Nanobody variants against the regulatory protein Spx

The nanobody covers a patch of the regulatory protein Spx from Alphaproteobacteria made up of a helix face, a neighbouring strand and adjoining loops. Positively charged lysines and arginines lie there beside nonpolar leucines and alanines.

Target sequence: MIVVYGLKNCDSCRKALKWLAAEGLTARLVDVRAEPPTRETVAAWCRAVGWETLLNRRGTTWRGLDDAAKAEVDESRAIDLIVAHPALMKRPLIENGGRVTVGFDARVQASLGH

Starting nanobody: ELQLVESGGGLVQAGGSLTVSCAASGSISSILDMGWSRQAPGKERELVAEIIFDGGLNYADTVKGRFTISRDNAKNTLYLQMNSLKPEDTAMYYCAAYTLDSRTDIMKEYWGQGTQVTVSG

A model of the two together, with the target as the first chain:
């Protein structure tokens, strides 16, 4: 079972789900605002892909944080930020067996098609 | 289970207009996105137009300004109004729908049988 973590109103998440359906691959969407990930889950994702890859520092949620919250972010702070604000997680995050990827570019598509 | 049936294809002269329709039946409440794709002989299937769940519209650059997608929710029917048709628009036109099951959150893809549009001249 492939699991796509993101938001129902996220364009790249819908594109990923549509592509997976077209490839005949069964995938479940987990909306991270409706079903927030646990700290342990986010920590595991950070170990798999790196917190700098996982943390979205370009969106409106990031820009809305206090300067103190944004200062000198490390892995532990990135995990806490994502747990507190799931929209700070880059989307989609795709679990396929033991493999975790972020985004939905050609490299991710190739890894899912195999 | 969702069923999609296209109709309205045919032969039309260049510069002319044609509307194709897609009637949906079955599990219609689960539909998230609907759209039209086309496949010309020897070419890959390409997206033409779609309506996404929030009402947003997307068009391929090659049809923008000439084609209009719309949906009649009372009739569960998706339309593609095609104006200023060119020979390059000749293709089999397919209706597609994507459903998201509210219990399982699994997305499924459904296609109709297609309707042929042939633009002469």
């Amino acid at each position: 079972m492939i699991v796509v973590y993101g938001l129902k109103n996220c364009d790249s998440c819908r594109k990923a789900l549509k592509w997976l359906a077209a490839e005949g691959l069964t995938a479940r969407l987990v909306d991270v605002r409706a079903e927030p990930p646990t700290r342990e889950t986010v920590a595991a994702w950070c170990r798999a892909v790196g917190w700098e890859t996982l943390l979205n520092r370009r969106g409106t949620t990031w820009r809305g944080l206090d300067d103190a919250a944004k200062a000198e972010v490390d892995e532990s702070r990135a995990i806490d930020l994502i747990v507190a604000h799931p929209a700070l997680m880059k989307r989609p995050l795709i679990e396929n067996g033991g493999r975790v990827t972020v985004g939905f570019d050609a490299r991710v598509q190739a890894s899912l098609g195999h | 289970e969702l069923q999609l049936v296209e109709s309205g294809g045919g032969l039309v002269q260049a510069g002319g207009s044609l509307t194709v329709s897609c009637a949906a039946s079955g599990s219609i409440s689960s539909i998230l996105d609907m759209g039209w794709s086309r496949q010309a002989p020897g070419k890959e299937r390409e997206l033409v137009a779609e309506i996404i769940f929030d009402g947003g519209l997307n068009y391929a650059d090659t049809v923008k300004g000439r084609f209009t997608i719309s949906r009649d929710n009372a009739k569960n029917t998706l339309y593609l109004q095609m104006n200023s048709l060119k020979p390059e628009d000749t293709a089999m036109y397919y209706c597609a729908a994507y459903t998201l099951d509210s219990r399982t959150d699994i997305m499924k893809e459904y296609w109709g049988q297609g309707t042929q549009v042939t633009v002469s001249g």

All structures and outcomes here are computed rather than measured, with each effect judged by comparing predicted interfaces. Residues are numbered sequentially along each chain, without an antibody numbering scheme. Each mutant alters one of the binder's three binding loops (CDR1, CDR2 or CDR3) and is compared with the template, the best design so far.

Q: Binder F53 in CDR2 rests against target K8, N9 and R14. What does F53→R do?

A: The mutant is predicted to bind more weakly, so F53 stays. No reliable pose emerges from which to read new contacts. A likely cause is repulsion, since arginine brings a positive charge close to target K8 and R14.

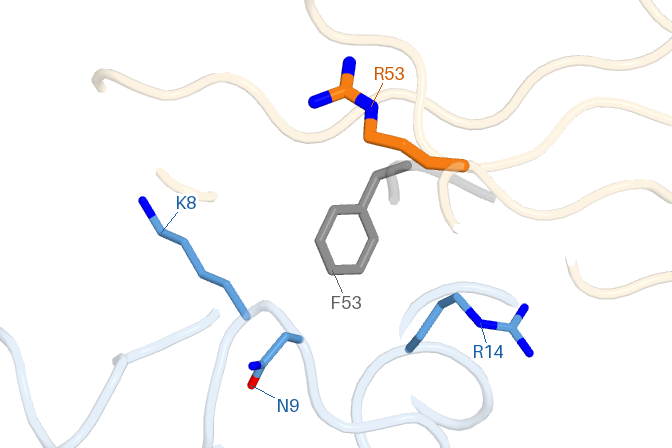
F53→R is shown with the old side chain in gray, the new one in orange, and target K8, N9 and R14 in blue. Dashes in these pictures mark polar contacts in a single prediction; some don't hold up in repeat predictions, and the text doesn't count them.

Q: Binder D105 in CDR3 forms a salt bridge with target K8 and meets target L29 through packing and a backbone-to-backbone hydrogen bond. How does D105→Q fare?

A: Predicted affinity rises, and Q105 enters the template. Glutamine gives up the salt bridge but keeps the packing and backbone bond with L29. The contacts do not explain the gain, though they suggest that this salt bridge is dispensable.

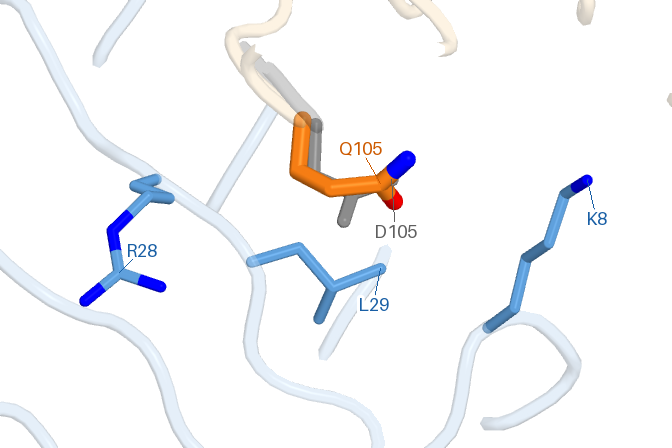
D105→Q is shown beside target K8, R28 and L29.

Q: Binder Y98 in CDR3 lies against K18 on the target helix. What follows from Y98→F?

A: Predicted affinity falls sharply, and the template keeps Y98. The mutant cannot be placed on the target with confidence. Phenylalanine lacks only the hydroxyl of tyrosine, which suggests that a polar group matters here.

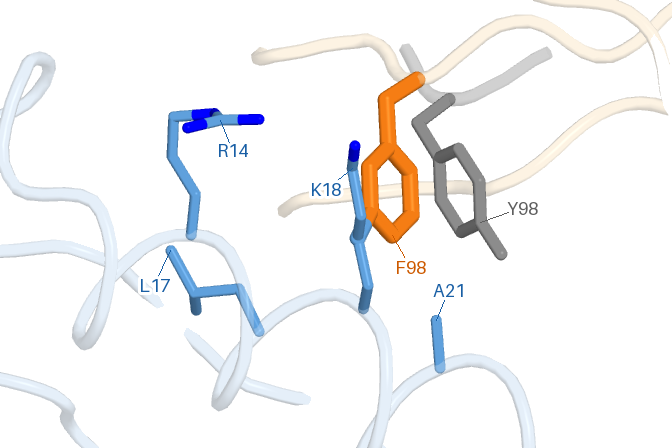
Y98→F is shown with target R14, L17, K18 and A21.

Q: Binder E109 in CDR3 touches A22 on the target helix. What is the effect of E109→L?

A: This mutant is predicted to bind more tightly and becomes the template. Leucine still touches A22, and binder Y98 now also reaches target A21. A nonpolar side chain probably suits these alanines better than a charged one that prefers water.

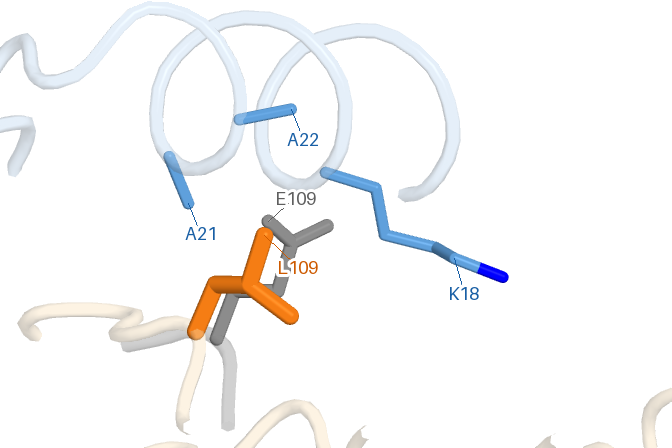
E109→L appears next to target K18, A21 and A22.

Q: Binder Y98 now contacts both K18 and A21 of the target. What happens with Y98→E?

A: The mutation is predicted to diminish binding greatly and is dropped. Its pose is uncertain. Although glutamate could in principle pair with K18, burying a charge near A21 may cost more than that pairing returns.

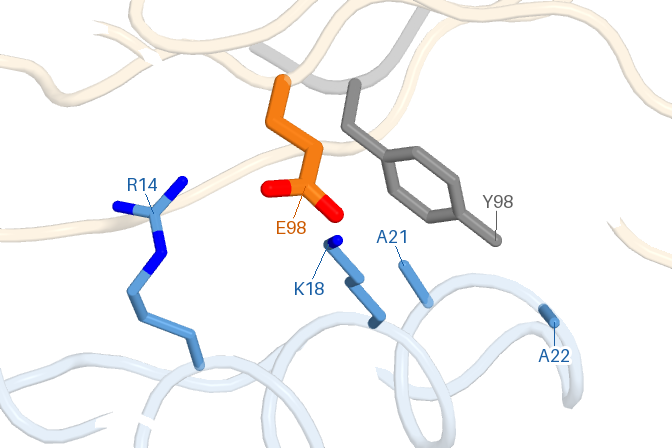
Y98→E is drawn with target R14, K18, A21 and A22.

Q: Binder M107 in CDR3 nestles against L17 and K18 of the target helix. How does M107→L compare?

A: It is predicted to bind much more weakly, so methionine remains. Leucine keeps the contact with L17 but loses K18. Its shorter, branched side chain probably cannot follow the surface as flexible methionine does.

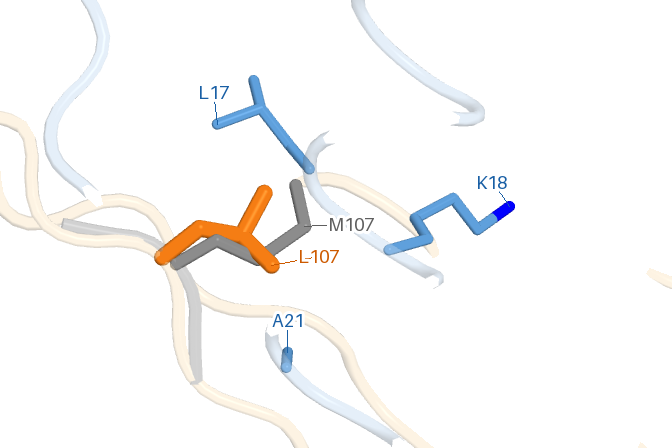
M107→L is shown beside target L17, K18 and A21.

Q: In the current template, binder I52 in CDR2 only grazes target K18. What does I52→F do?

A: Predicted affinity falls, and I52 is retained. Phenylalanine makes no more than the same glancing contact, while binder F53 loses its packing against target R14. The bulkier ring may disturb its neighbour without adding anything itself.

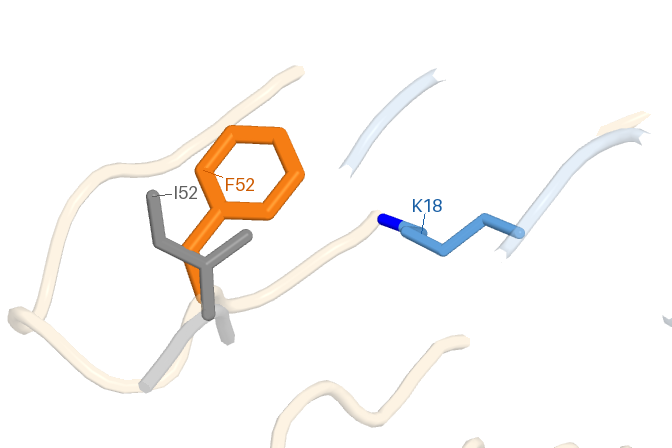
I52→F appears with target K18.

Q: Binder Y98 sits against target K18 and A21. What is the result of Y98→D?

A: The mutant is predicted to bind far more weakly, leaving the template unchanged. There is no dependable pose to inspect. As with glutamate, a negative charge seems unwelcome here despite the nearby lysine.

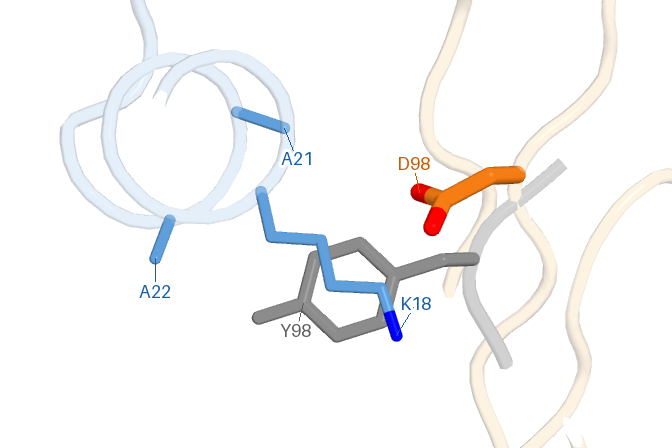
Y98→D is drawn with target K18, A21 and A22.

Q: Binder L109 contacts target A22. What comes of shortening it with L109→A?

A: The mutation is predicted to diminish binding, so leucine stays. Alanine touches target A21 in place of A22. Being nonpolar is apparently not enough, and the longer leucine probably covers this part of the helix better.

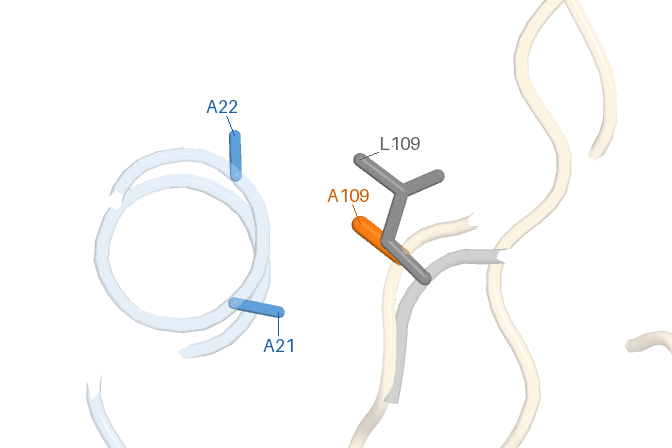
L109→A is shown next to target A21 and A22.

Q: Binder I106 in CDR3 lies across target T26 and the strand residue R28. How does the isomer swap I106→L fare?

A: Predicted affinity falls steeply, and isoleucine is kept. Leucine holds on to R28 but loses T26. Isoleucine branches closer to the backbone, a shape that may let it meet both residues at once.

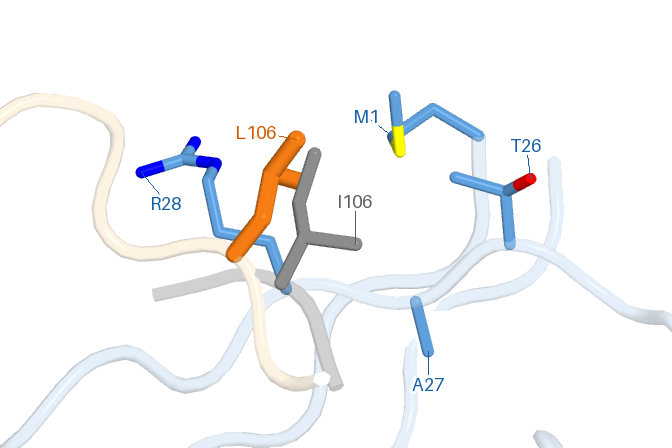
I106→L appears with target M1, T26, A27 and R28.

Q: The ring of binder Y98 meets target K18 and A21. What happens when Y98→W enlarges it?

A: Much weaker binding is predicted, so the template keeps tyrosine. The complex is too uncertain to show new contacts. Tryptophan may be too wide for the space beside the helix.

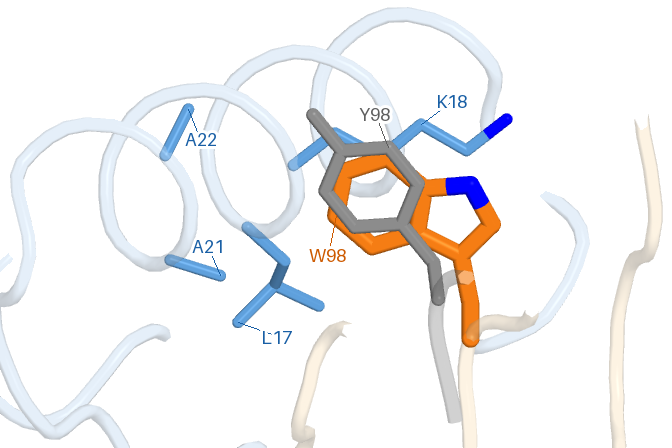
Y98→W is shown with target L17, K18, A21 and A22.

Q: Binder I52 still makes only a marginal contact with target K18. What does I52→Y change?

A: The mutant is predicted to bind more weakly and is set aside. Tyrosine also just brushes K18, so the contacts offer no clear cause. Together with the phenylalanine result, this suggests that large rings fit poorly here.

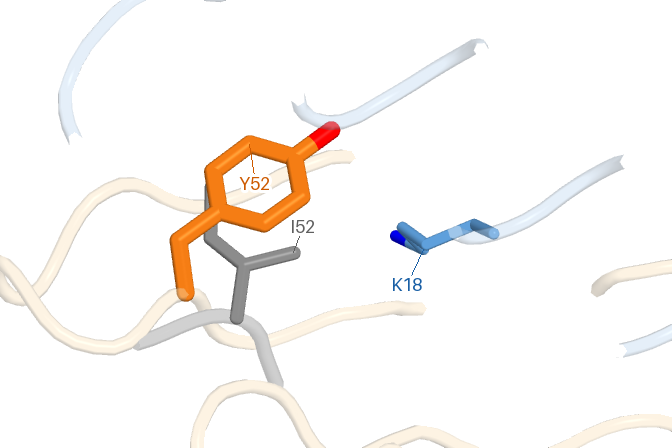
I52→Y is drawn beside target K18.

Q: Binder M107 packs against target L17 and K18. What follows from M107→E?

A: This mutation is predicted to diminish binding severely, and M107 remains. No trustworthy pose results. Glutamate is unbranched near the backbone like methionine, but its charge probably suits neither L17 nor the hydrocarbon stem of K18.

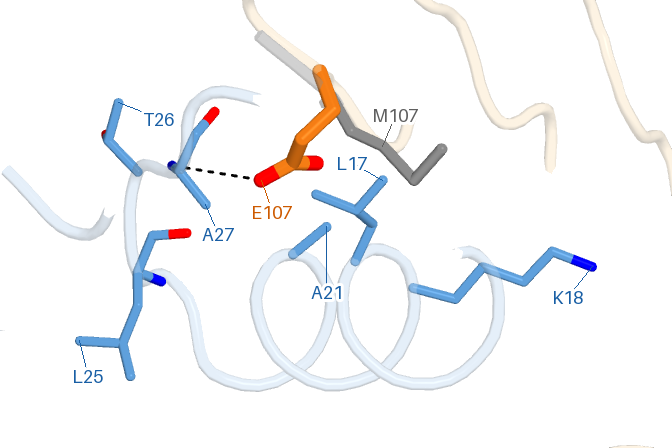
M107→E is shown among target L17, K18, A21, L25, T26 and A27.

Q: Binder T104 in CDR3 scarcely reaches target R28. What is the effect of T104→E?

A: Predicted affinity is essentially unchanged, and the template keeps threonine. Glutamate likewise only skims R28 and forms no salt bridge with it. This position probably faces mostly solvent.

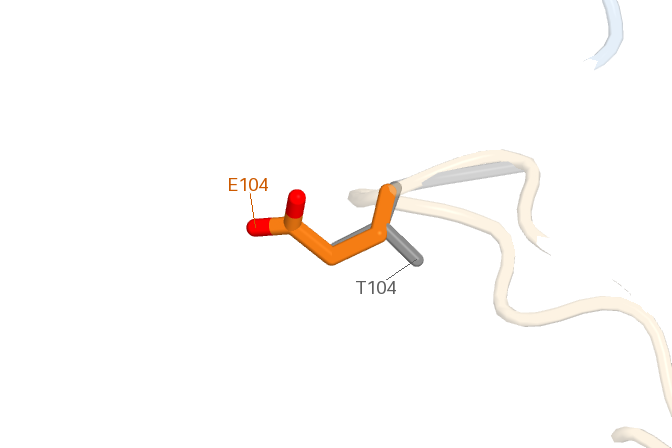
T104→E is shown with no target residue close enough to be drawn.

Q: Binder L32 in CDR1 lightly brushes target R14. How does L32→Y fare?

A: The mutation is predicted to boost binding strongly, and Y32 joins the template. Tyrosine hydrogen-bonds to the backbone of target K8 and packs against K8 and R14. Binder E50 also gains a salt bridge with R14, and binder L100 regains a contact with K8 that it has in the starting design. The ring probably fills space between the target's loop and helix, with its hydroxyl as an anchor.

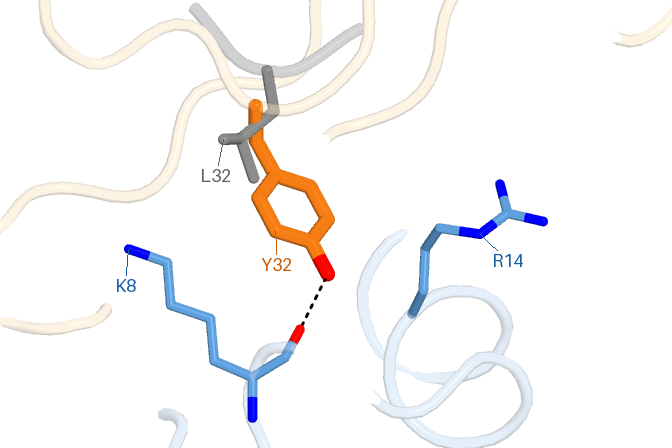
L32→Y appears with target K8 and R14.

Q: In the template carrying Y32, binder Y98 still touches target K18 and A21. What does Y98→N do?

A: The mutant is predicted to bind about as tightly as the template, which keeps Y98. Asparagine retains K18 but loses A21. A neutral polar side chain may be sufficient here. Alternatively, Y32 may make the interface more forgiving, since the other mutations at position 98 are all made without it.

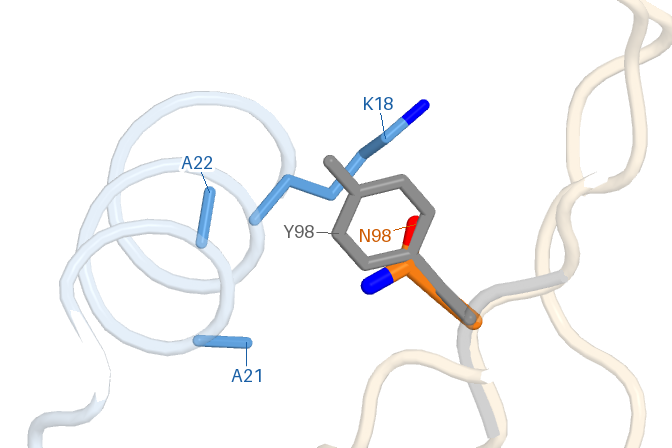
Y98→N is drawn with target K18, A21 and A22.

Q: Binder F53 now rests on target N9 and R14. What is the result of F53→L?

A: Predicted affinity holds roughly steady, and F53 stays. Leucine contacts target K8 instead, and binder E50 loses its salt bridge with R14. The new packing may offset these losses, so an aromatic ring does not appear essential in this template.

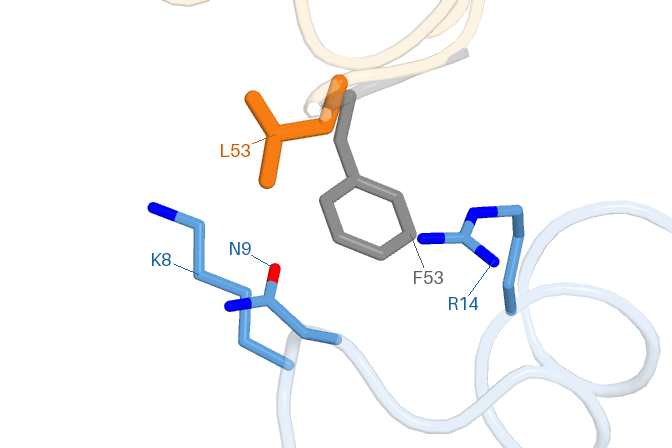
F53→L is shown beside target K8, N9 and R14.

The best design overall carries L32→Y/D105→Q/E109→L. It is predicted to bind much more tightly than the starting nanobody, and its interface is modelled with confidence.

Final nanobody: ELQLVESGGGLVQAGGSLTVSCAASGSISSIYDMGWSRQAPGKERELVAEIIFDGGLNYADTVKGRFTISRDNAKNTLYLQMNSLKPEDTAMYYCAAYTLDSRTQIMKLYWGQGTQVTVSG

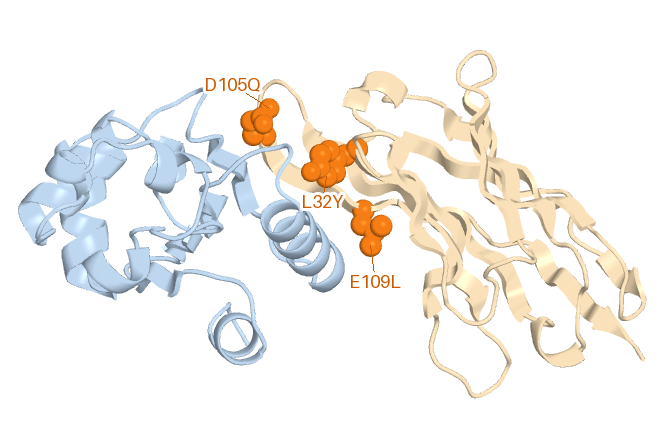
The whole final complex is shown with the target in pale blue, the binder in pale orange, and the side chains that differ from the start as orange spheres.

Around the target's K8 loop and R14, the predictions favor a tyrosine at binder position 32, which combines packing with a hydrogen bond to the backbone. Binder D33 and E50 form salt bridges with target R14 and K18, and binder L100 touches K8, although no mutant tests these positions. In CDR2, isoleucine is preferred at 52, and either phenylalanine or leucine serves at 53.

Along the target's helix and strand, the predictions favor closely fitted nonpolar side chains in CDR3: methionine at 107 against target L17 and K18, isoleucine at 106 across T26 and R28, and leucine at 109 on A22. Glutamine is preferred to aspartate at binder position 105, whose backbone pairs with target L29. Binder position 98 does best with tyrosine, with asparagine comparable when Y32 is present.

The changes to avoid in the binder, by these predictions, are arginine at 53, aromatic rings at 52, alanine at 109, leucine at 106 or 107, and phenylalanine or tryptophan at 98. Acidic residues at 98 and glutamate at 107 also fare badly, which suggests that even a positively charged target welcomes negative charge only at particular positions.